The target is a GGDEF domain-containing protein from Actinomycetes, and the sequence used here may be only one domain of it. The site combines a hydrophobic helical face, the edge of a neighbouring strand and the loops around them. The binder is a 113-residue nanobody. None of these designs was made or assayed, so every structure and binding effect described here is a prediction.

Target sequence: MTREPFTPTVRSQTDLEAAWRRLMGPWSFGGQSVWMMLIVDDVPLPQLTEITETDEPDVQITANLAALLRRLEDDVVPGARFAFLLSRPGSGFITALDRRRASALYDAARAAAVSCEVVHLATKGAIRPIPPDELDALAPTA

Starting nanobody: QVQLQESGGGLVQAGGSLRLSCAASGNLPIFNTMGWYRQAPGKEREFVAAIFSRGRANYADSVKGRFTISRDNAKNTVYLQMNSLKPEDTAVYYCASAYGLYWGQGTQVTVSS

Folding the sequences together gives this model.
């Protein structure tokens, strides 16, 4: 076994969901959080990264994230694909806040000009995608 | 602008313990995960442990059950408690954030048989 915890191949949304289920497990979360996975040549890097977030998306936090994503791709992992997981307690019914949180992540990735996989939502016992085209259909865009 | 400074390394007998510290200073990024990597002579740097904001941690298989990572968010400091040390744990240990976008200078751990 490698010294890394888990290295699935990620080529589809289904693969990505499975990778999140494996890495996050069935554990409930104590509070709201954002997780990031970097994928290089279809293989996730071994370290997940938690992103500090307030309860509500914030323009300054989104801009700071975009700058850091750009630096990661420029300086650490050129060519990486970025994947995000929103975690929170409660049920799996997607809320308006969930949609705003996902939209902020897509906005940060777009501003950073990095490749971003579909955002997932993790709640107790469930992980599901929040596709960007559903968010674009519901929110005003430029 | 973020600086990471490791301390606590040294020479220890096999079966012994060491505690490493990593203090972070500067404008910390919104990436709220810190961790440890290590590099033995002639080998590639490898992941050891990472800790998240609420104390959840993940470990390399080679150190599970022997090493414990913890953090003090008020001090921006991360600790690595290393127990039951083995000669194969001999390496330079690096504190890291954001997949190594931010590295420390490293601290030497030498485990003698």
């Amino acid at each position: 076994m490698t010294r890394e915890p888990f290295t699935p191949t990620v080529r589809s949304q289904t693969d990505l969901e499975a990778a999140w289920r494996r890495l996050m497990g069935p554990w409930s979360f104590g509070g709201q959080s954002v997780w990031m996975m970097l994928i290089v040549d279809d293989v996730p890097l071994p370290q997940l990264t938690e992103i500090t977030e307030t309860d509500e998306p914030d323009v300054q936090i989104t801009a700071n994230l975009a700058a850091l994503l750009r630096r990661l791709e420029d300086d650490v992992v050129p060519g990486a694909r970025f994947a995000f997981l929103l975690s929170r307690p409660g049920s799996g019914f997607i809320t308006a806040l969930d949609r705003r949180r996902a939209s902020a992540l897509y906005d940060a990735a777009r501003a950073a000009a990095v490749s971003c996989e579909v955002v997932h939502l993790a709640t107790k016992g469930a992980i599901r995608p929040i596709p960007p085209d559903e968010l674009d259909a519901l929110a005003p865009t430029a | 602008q973020v600086q990471l400074q490791e301390s606590g390394g040294g020479l220890v007998q096999a079966g012994g313990s060491l505690r490493l510290s990593c203090a972070a200073s500067g404008n910390l990024p919104i990436f709220n995960t810190m961790g440890w990597y290590r590099q033995a002579p002639g080998k590639e740097r490898e992941f050891v442990a990472a800790i998240f904001s609420r104390g959840r941690a993940n470990y390399a298989d080679s150190v599970k059950g022997r090493f414990t990572i913890s953090r003090d968010n008020a001090k921006n400091t991360v600790y690595l408690q290393m127990n039951s040390l083995k000669p194969e744990d001999t390496a330079v240990y690096y504190c890291a954030s954001a997949y190594g976008l931010y590295w420390g200078q490293g601290t030497q751990v030498t485990v003698s048989s």

Numbering runs sequentially along each chain rather than following an antibody scheme. In the starting model, CDR1 lay along the target's strand at T49 to T52 and reached the helix carrying L65, L68 and L72. CDR2 faced the target's W27, W35 and E50, while CDR3 extended from its Q47 to R71 and V76. Each variant was compared with the parent sequence, meaning the best design up to that point.

## S53→G

The first substitution was S53→G in CDR2, where the serine hydrogen-bonded to the target's E50 through both its backbone and its side chain. The modelled interaction got weaker, and the starting design remained the parent sequence. The variant could not be placed reliably on the target. Glycine lacks the hydroxyl and makes a loop more flexible, and either change could have loosened the hold on E50.

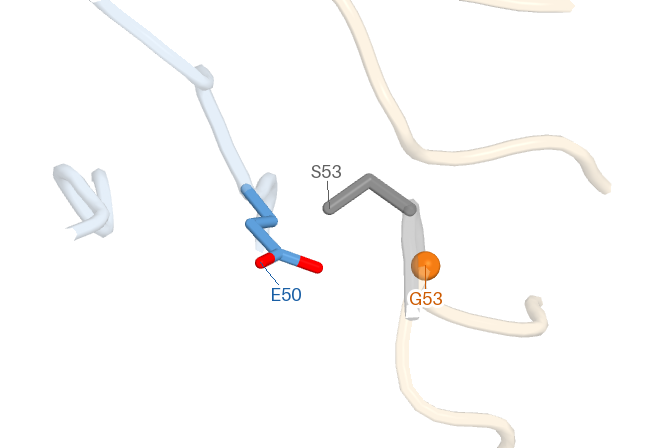
S53→G beside the target's E50, with the old side chain in gray, the new residue in orange and the target in blue. The close-ups each come from a single predicted structure, whose polar contacts are dashed; some don't hold up in repeat predictions, and the text doesn't count them.

## S53→R

S53→R replaced the same serine, the partner of the target's E50, with a long, positively charged side chain. This weakened the modelled interaction and was not kept. No dependable binding geometry emerged. An arginine beside a glutamate looks attractive, but a short hydroxyl may suit the spacing here better than a long, flexible chain.

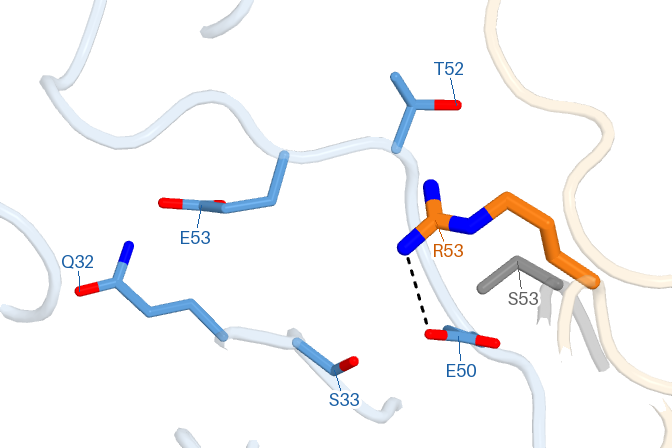
S53→R with the target's Q32, S33, E50, T52 and E53.

## F52→Y and N58→Q

Two CDR2 substitutions came together, F52→Y and N58→Q. The binder's F52 had packed against the target's W35, L48 and E50, while N58 only grazed the target's P46. The modelled interaction became stronger, and this variant became the parent sequence.

Y52 kept the phenylalanine's contacts, reached the target's W27 and hydrogen-bonded to the backbone of L48. Q58 formed hydrogen bonds to the target backbone at P46 and L48, its extra methylene apparently bringing the amide within reach. This variant alone could not show which substitution mattered.

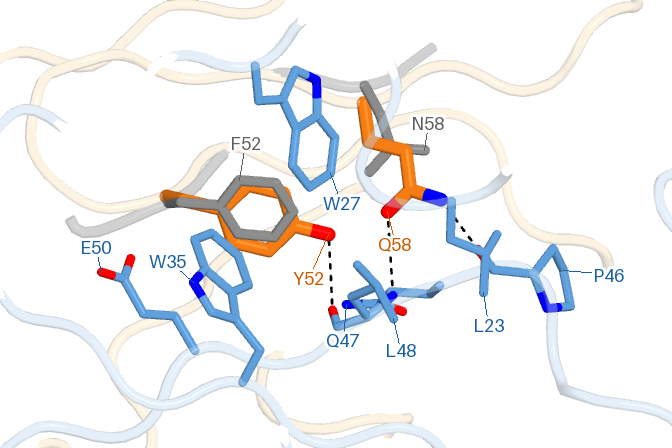
F52→Y and N58→Q among the target's W27, W35, P46, Q47, L48 and E50.

## S53→I

S53→I put a branched hydrocarbon in place of the serine that hydrogen-bonded to the target's E50. The modelled interaction was much weaker, so the parent sequence stood. With no trustworthy model of the complex, the cause is a matter of inference, but isoleucine offers a carboxylate no side-chain donor and may also have crowded it.

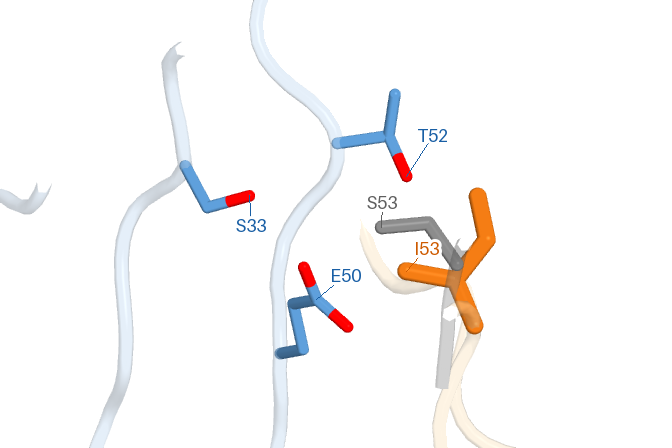
S53→I near the target's S33, E50 and T52.

## Y99→A

In CDR3, Y99→A removed a ring that packed against the target's L38, L45, Q47, T49 and L72, along with hydrogen bonds to the backbone of M36 and Q47. The modelled interaction grew stronger, and the alanine was carried forward.

A99 touched only the target's L72, while the binder's F31 picked up a contact with L65 on the target helix. The tyrosine may have been too bulky for the neighbouring loops to settle well. A residue with many contacts is not necessarily a favorable one.

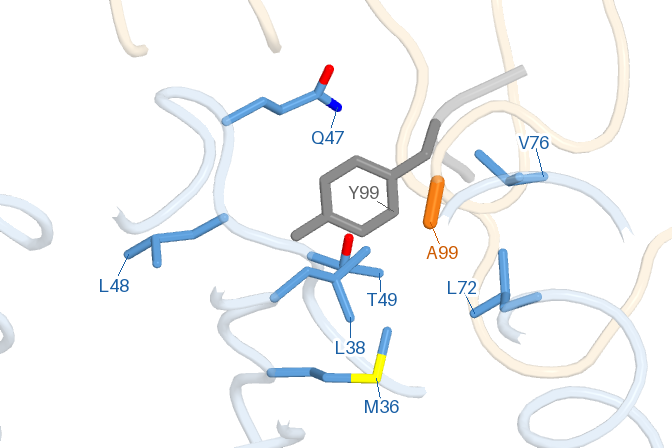
Y99→A with the target's M36, L38, Q47, T49 and L72.

## I30→Q and S53→R

This variant combined I30→Q in CDR1 with S53→R. The isoleucine had packed on the target's L65 and L68 and paired its backbone with that of T52, and the serine had bonded to the target's E50. Together the substitutions made the modelled interaction weaker, and neither was kept.

Q30 packed on the target's I51 and added hydrogen bonds to T52, but lost both leucines. R53 formed a salt bridge with E50 and hydrogen bonds to the target's S33 and Q32 backbone. The binder's R54 also bonded to that backbone, giving up its contact with the target's G30. The new polar bonds perhaps failed to repay the lost hydrophobic packing, although S53→R had already been unfavorable alone.

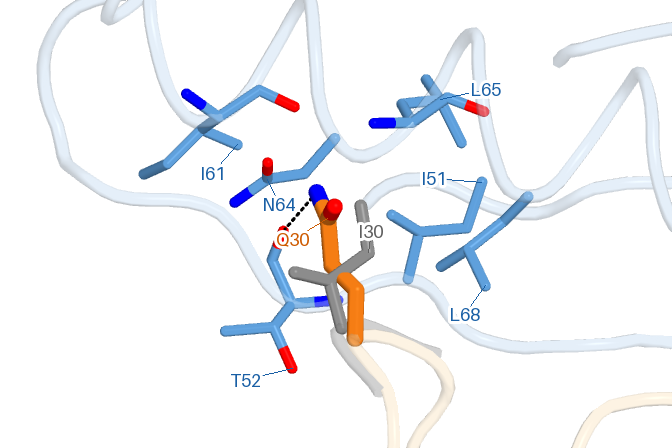
I30→Q with the target's I51, T52, L65 and L68.

## Y52→F

Y52→F restored the original residue at this CDR2 position. The tyrosine was packing on the target's W35, L48 and E50 and hydrogen-bonding to the L48 backbone. Without the hydroxyl the modelled interaction got stronger, giving a new parent sequence that retained Q58 and A99.

F52 kept those packing contacts and also lay against the target's W27. The hydrogen bond was probably not worth the cost of burying a hydroxyl in largely nonpolar surroundings. This also suggested that N58→Q had supplied the earlier paired gain, though it was never tried alone.

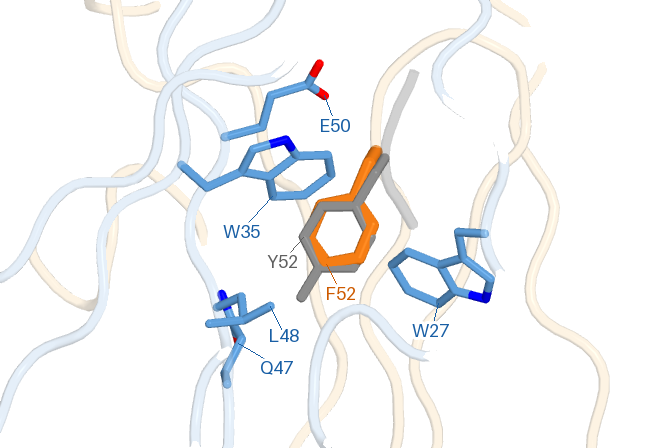
Y52→F against the target's W27, W35, L48 and E50.

## A99→S

A99→S added a hydroxyl to the alanine, which now rested on the target's T49 and L72. A weaker modelled interaction followed, and alanine stayed. S99 still touched L72 and made a hydrogen bond to T49, but that bond probably did not compensate for stripping water from a polar group beside a leucine.

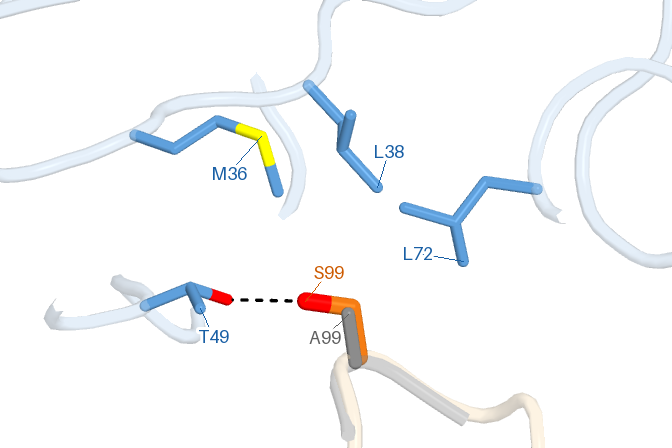
A99→S with the target's M36, L38, T49 and L72.

## P29→R

In CDR1, P29→R replaced a proline that packed on the target's L68. The modelled interaction weakened, leaving the parent sequence unchanged. R29 merely brushed the target's T52, and the binder's I30 gained a contact with N64 while losing one of its hydrogen bonds to T52. Proline probably both covered the leucine and held the loop in shape.

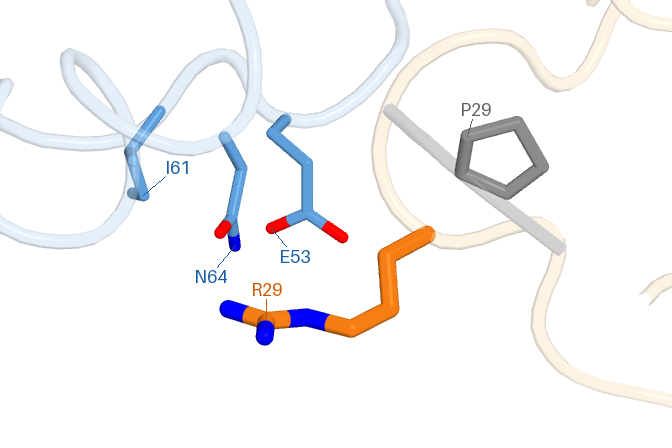
P29→R near the target's E53, I61 and N64, with the old binder laid onto the new pose.

## F52→N and R56→G

F52→N and R56→G changed two CDR2 residues that shared the target's W27. The phenylalanine also packed on W35, L48 and E50, and the arginine hydrogen-bonded to the target's S28 backbone. The modelled interaction became far weaker, and the pair was dropped. The complex had no convincing predicted arrangement. Removing both large side chains likely left the tryptophans poorly covered, but the loss could not be divided between them.

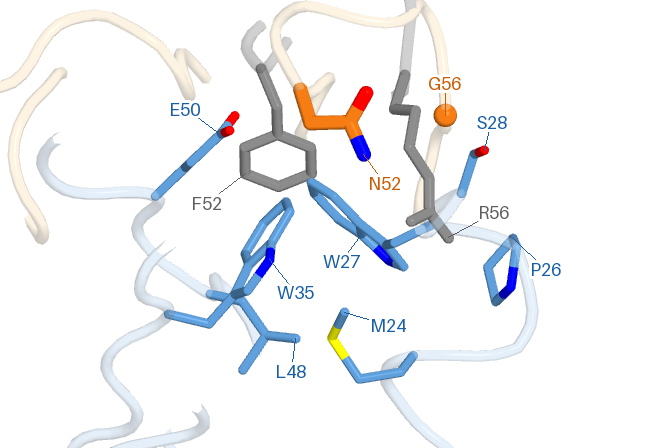
F52→N and R56→G with the target's W27, S28, W35, L48 and E50.

## F31→Y and A98→S

F31→Y and A98→S each added a hydroxyl. The binder's F31 sat among the target's M36, T49, I51, L65, L68 and L72, whereas A98 in CDR3 made only glancing contact with L72. The result was a much weaker modelled interaction, and the parent sequence was retained. The variant's position on the target was uncertain. A hydroxyl forced into the hydrophobic pocket around F31 is a plausible cause, although A98→S may have contributed.

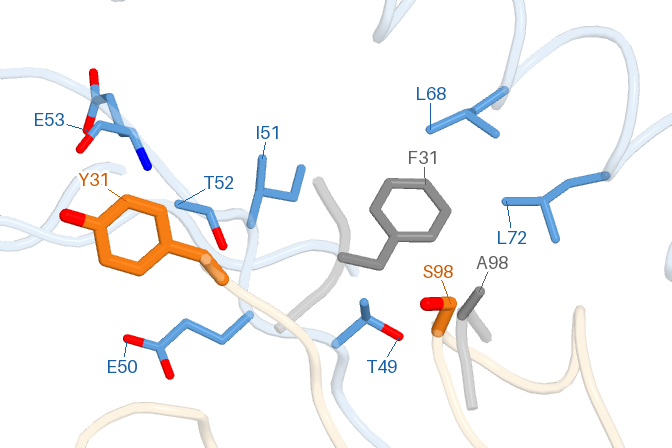
F31→Y and A98→S near the target's T49, I51, L68 and L72, with the variant laid onto the earlier design's pose.

## G100→S

G100→S gave a side chain to a CDR3 glycine that scarcely reached the target's V76. The modelled interaction weakened sharply, so glycine was kept. S100 made only marginal contact with the target's Q47 and V76, which does not explain so large an effect. The loop may need a backbone conformation that glycine adopts most easily.

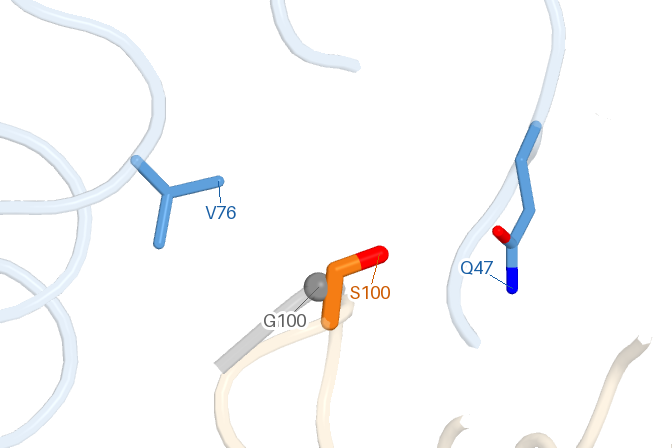
G100→S near the target's Q47 and V76.

## I30→A and R54→K

I30→A was paired with R54→K in CDR2. The isoleucine packed on the target's I51, L65 and L68 and bonded through its backbone to T52, while the arginine lay on the target's G31 and hydrogen-bonded to S33. The modelled interaction came out weaker, and neither substitution went forward.

A30 preserved the bonds to T52 but lost the hydrophobic packing. K54 kept the charge, yet did little more than skim the target's G30. Either loss could account for the result.

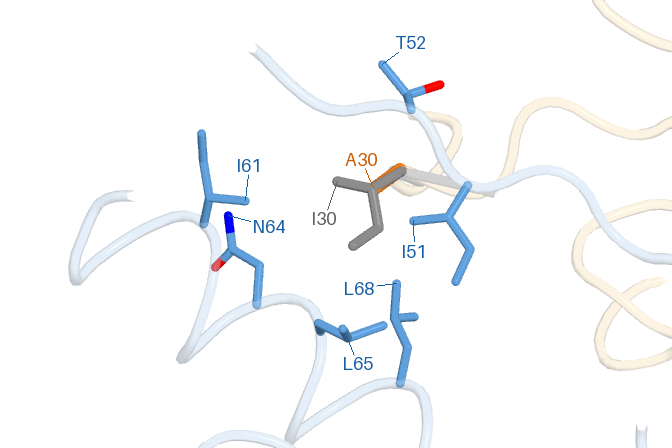
I30→A with the target's I51, T52, L65 and L68.

## N32→L and Y102→F

This variant carried N32→L in CDR1 and Y102→F in CDR3. The asparagine paired backbone to backbone with the target's E50, and the tyrosine hydrogen-bonded to the target's R71. The pair left the modelled interaction far weaker and was discarded.

L32 kept the backbone bond and packed on the target's T52, but F102 lost the bond to R71 and hardly touched it. Elsewhere, the binder's F31 lost contact with the target's L72, and its L101 with V76. The hold on the helix seems to have slipped, though which substitution caused this was unresolved.

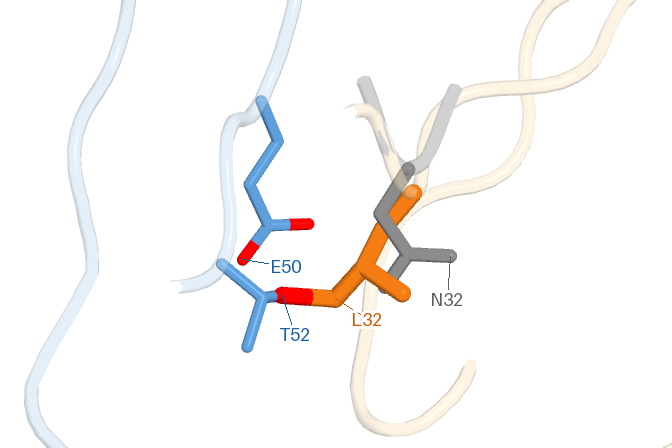
N32→L beside the target's E50 and T52.

## L101→Y

L101→Y enlarged a CDR3 leucine that packed against the target's R71, L72 and V76. The modelled interaction got much weaker, and leucine remained. The variant had no well-defined placement on the target. A longer, rigid ring with a polar tip probably fitted this patch less well than a compact aliphatic side chain.

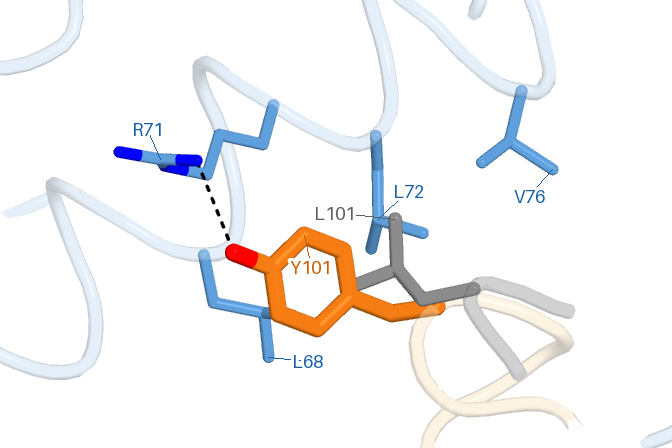
L101→Y with the target's L68, R71, L72 and V76.

## S53→N

S53→N offered another small polar residue in place of the serine bonded to the target's E50. The modelled interaction was weaker, and the parent sequence kept its serine. N53 retained the backbone hydrogen bond and packed against E50, but its side chain made no hydrogen bond. Taken with glycine, arginine and isoleucine, this suggested that the position favors a hydroxyl at serine's short reach.

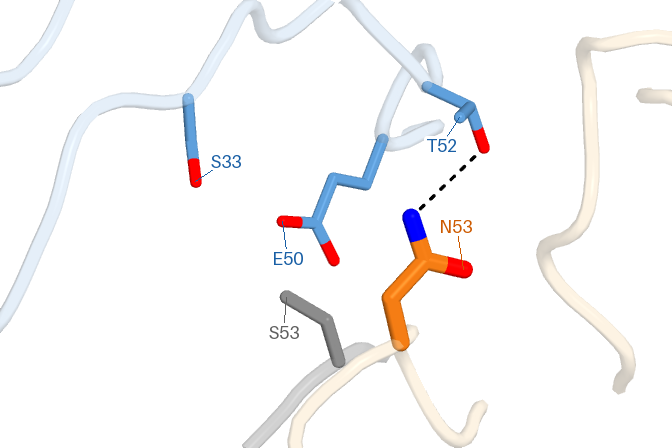
S53→N with the target's S33, E50 and T52.

## A99→F

A99→F put an aromatic ring back where the alanine touched the target's T49 and L72. The modelled interaction became weaker, so the ring was not adopted. F99 kept both contacts and added the target's M36, L38 and Q47, while the binder's I30 gained a contact with N64. The contacts alone do not explain the loss. Since alanine was also preferred to tyrosine and serine, the position seems to suit a residue that is both small and nonpolar.

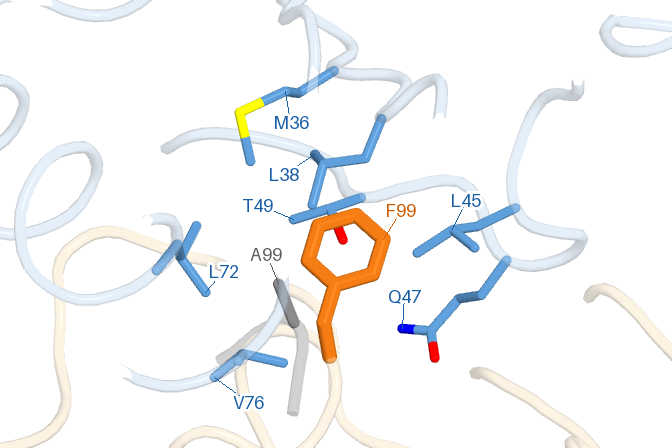
A99→F among the target's M36, L38, Q47, T49 and L72.

## R56→D and Y102→N

R56→D was combined with Y102→N. The arginine packed on the target's W27 and bonded to the S28 backbone, and the tyrosine bonded to the target's R71. These substitutions weakened the modelled interaction and were not retained.

D56 still touched W27 but lost the hydrogen bond, and a carboxylate is generally a poorer partner for an indole ring than a guanidinium. N102 made no consistent contact. The binder's P29 also lost the target's L68, and its L101 lost V76, so changes at either end of the interface could have been responsible.

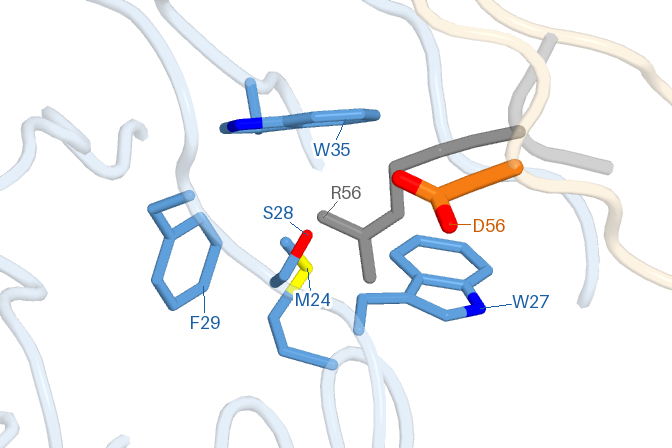
R56→D with the target's W27, S28 and W35.

## What the target wants

The best design differed from the start only by N58→Q and Y99→A. Its modelled interaction was much stronger than that of the starting nanobody, and its interface was predicted with confidence.

Final nanobody: QVQLQESGGGLVQAGGSLRLSCAASGNLPIFNTMGWYRQAPGKEREFVAAIFSRGRAQYADSVKGRFTISRDNAKNTVYLQMNSLKPEDTAVYYCASAAGLYWGQGTQVTVSS

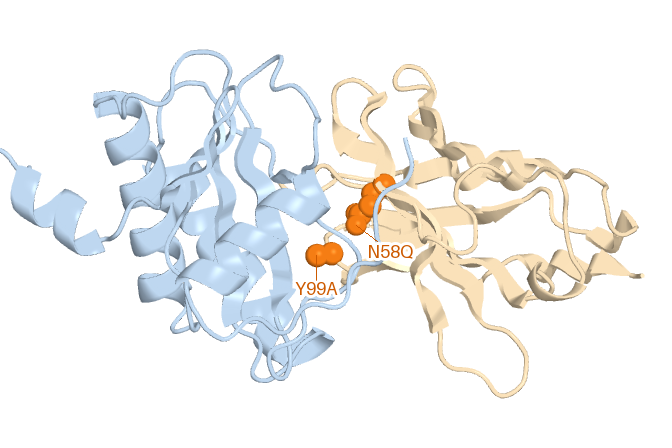
The final complex, with the target in pale blue, the binder in pale orange and the side chains that differ from the start as orange spheres.

The predictions favor nonpolar cover for the target's I51, L65, L68, L72 and V76, supplied by the binder's P29, I30, F31 and L101. Alongside it, the backbone of CDR1 pairs with the target's E50 and T52. In CDR2 they favor phenylalanine at 52 against the target's W27 and W35, serine at 53 for E50, and a glutamine at 58 long enough to reach the P46 and L48 backbone. In CDR3 they favor alanine at 99 and glycine at 100.

The binder's R54, R56 and Y102 provide peripheral hydrogen bonds and appear worth keeping, although they, like I30, F31 and N32, were changed only in pairs. Its T33 against the target's strand, and its Y37, F47 and A50 around the target's Q47, were never varied.

The predictions argue against bulk at binder positions 99 and 101, hydroxyls on the nonpolar residues at 52 and 99, and replacing P29, S53 or G100. At this site, an extra hydrogen bond or a larger contact surface often came with a weaker modelled interaction, and the size and polarity of each side chain were the better guide.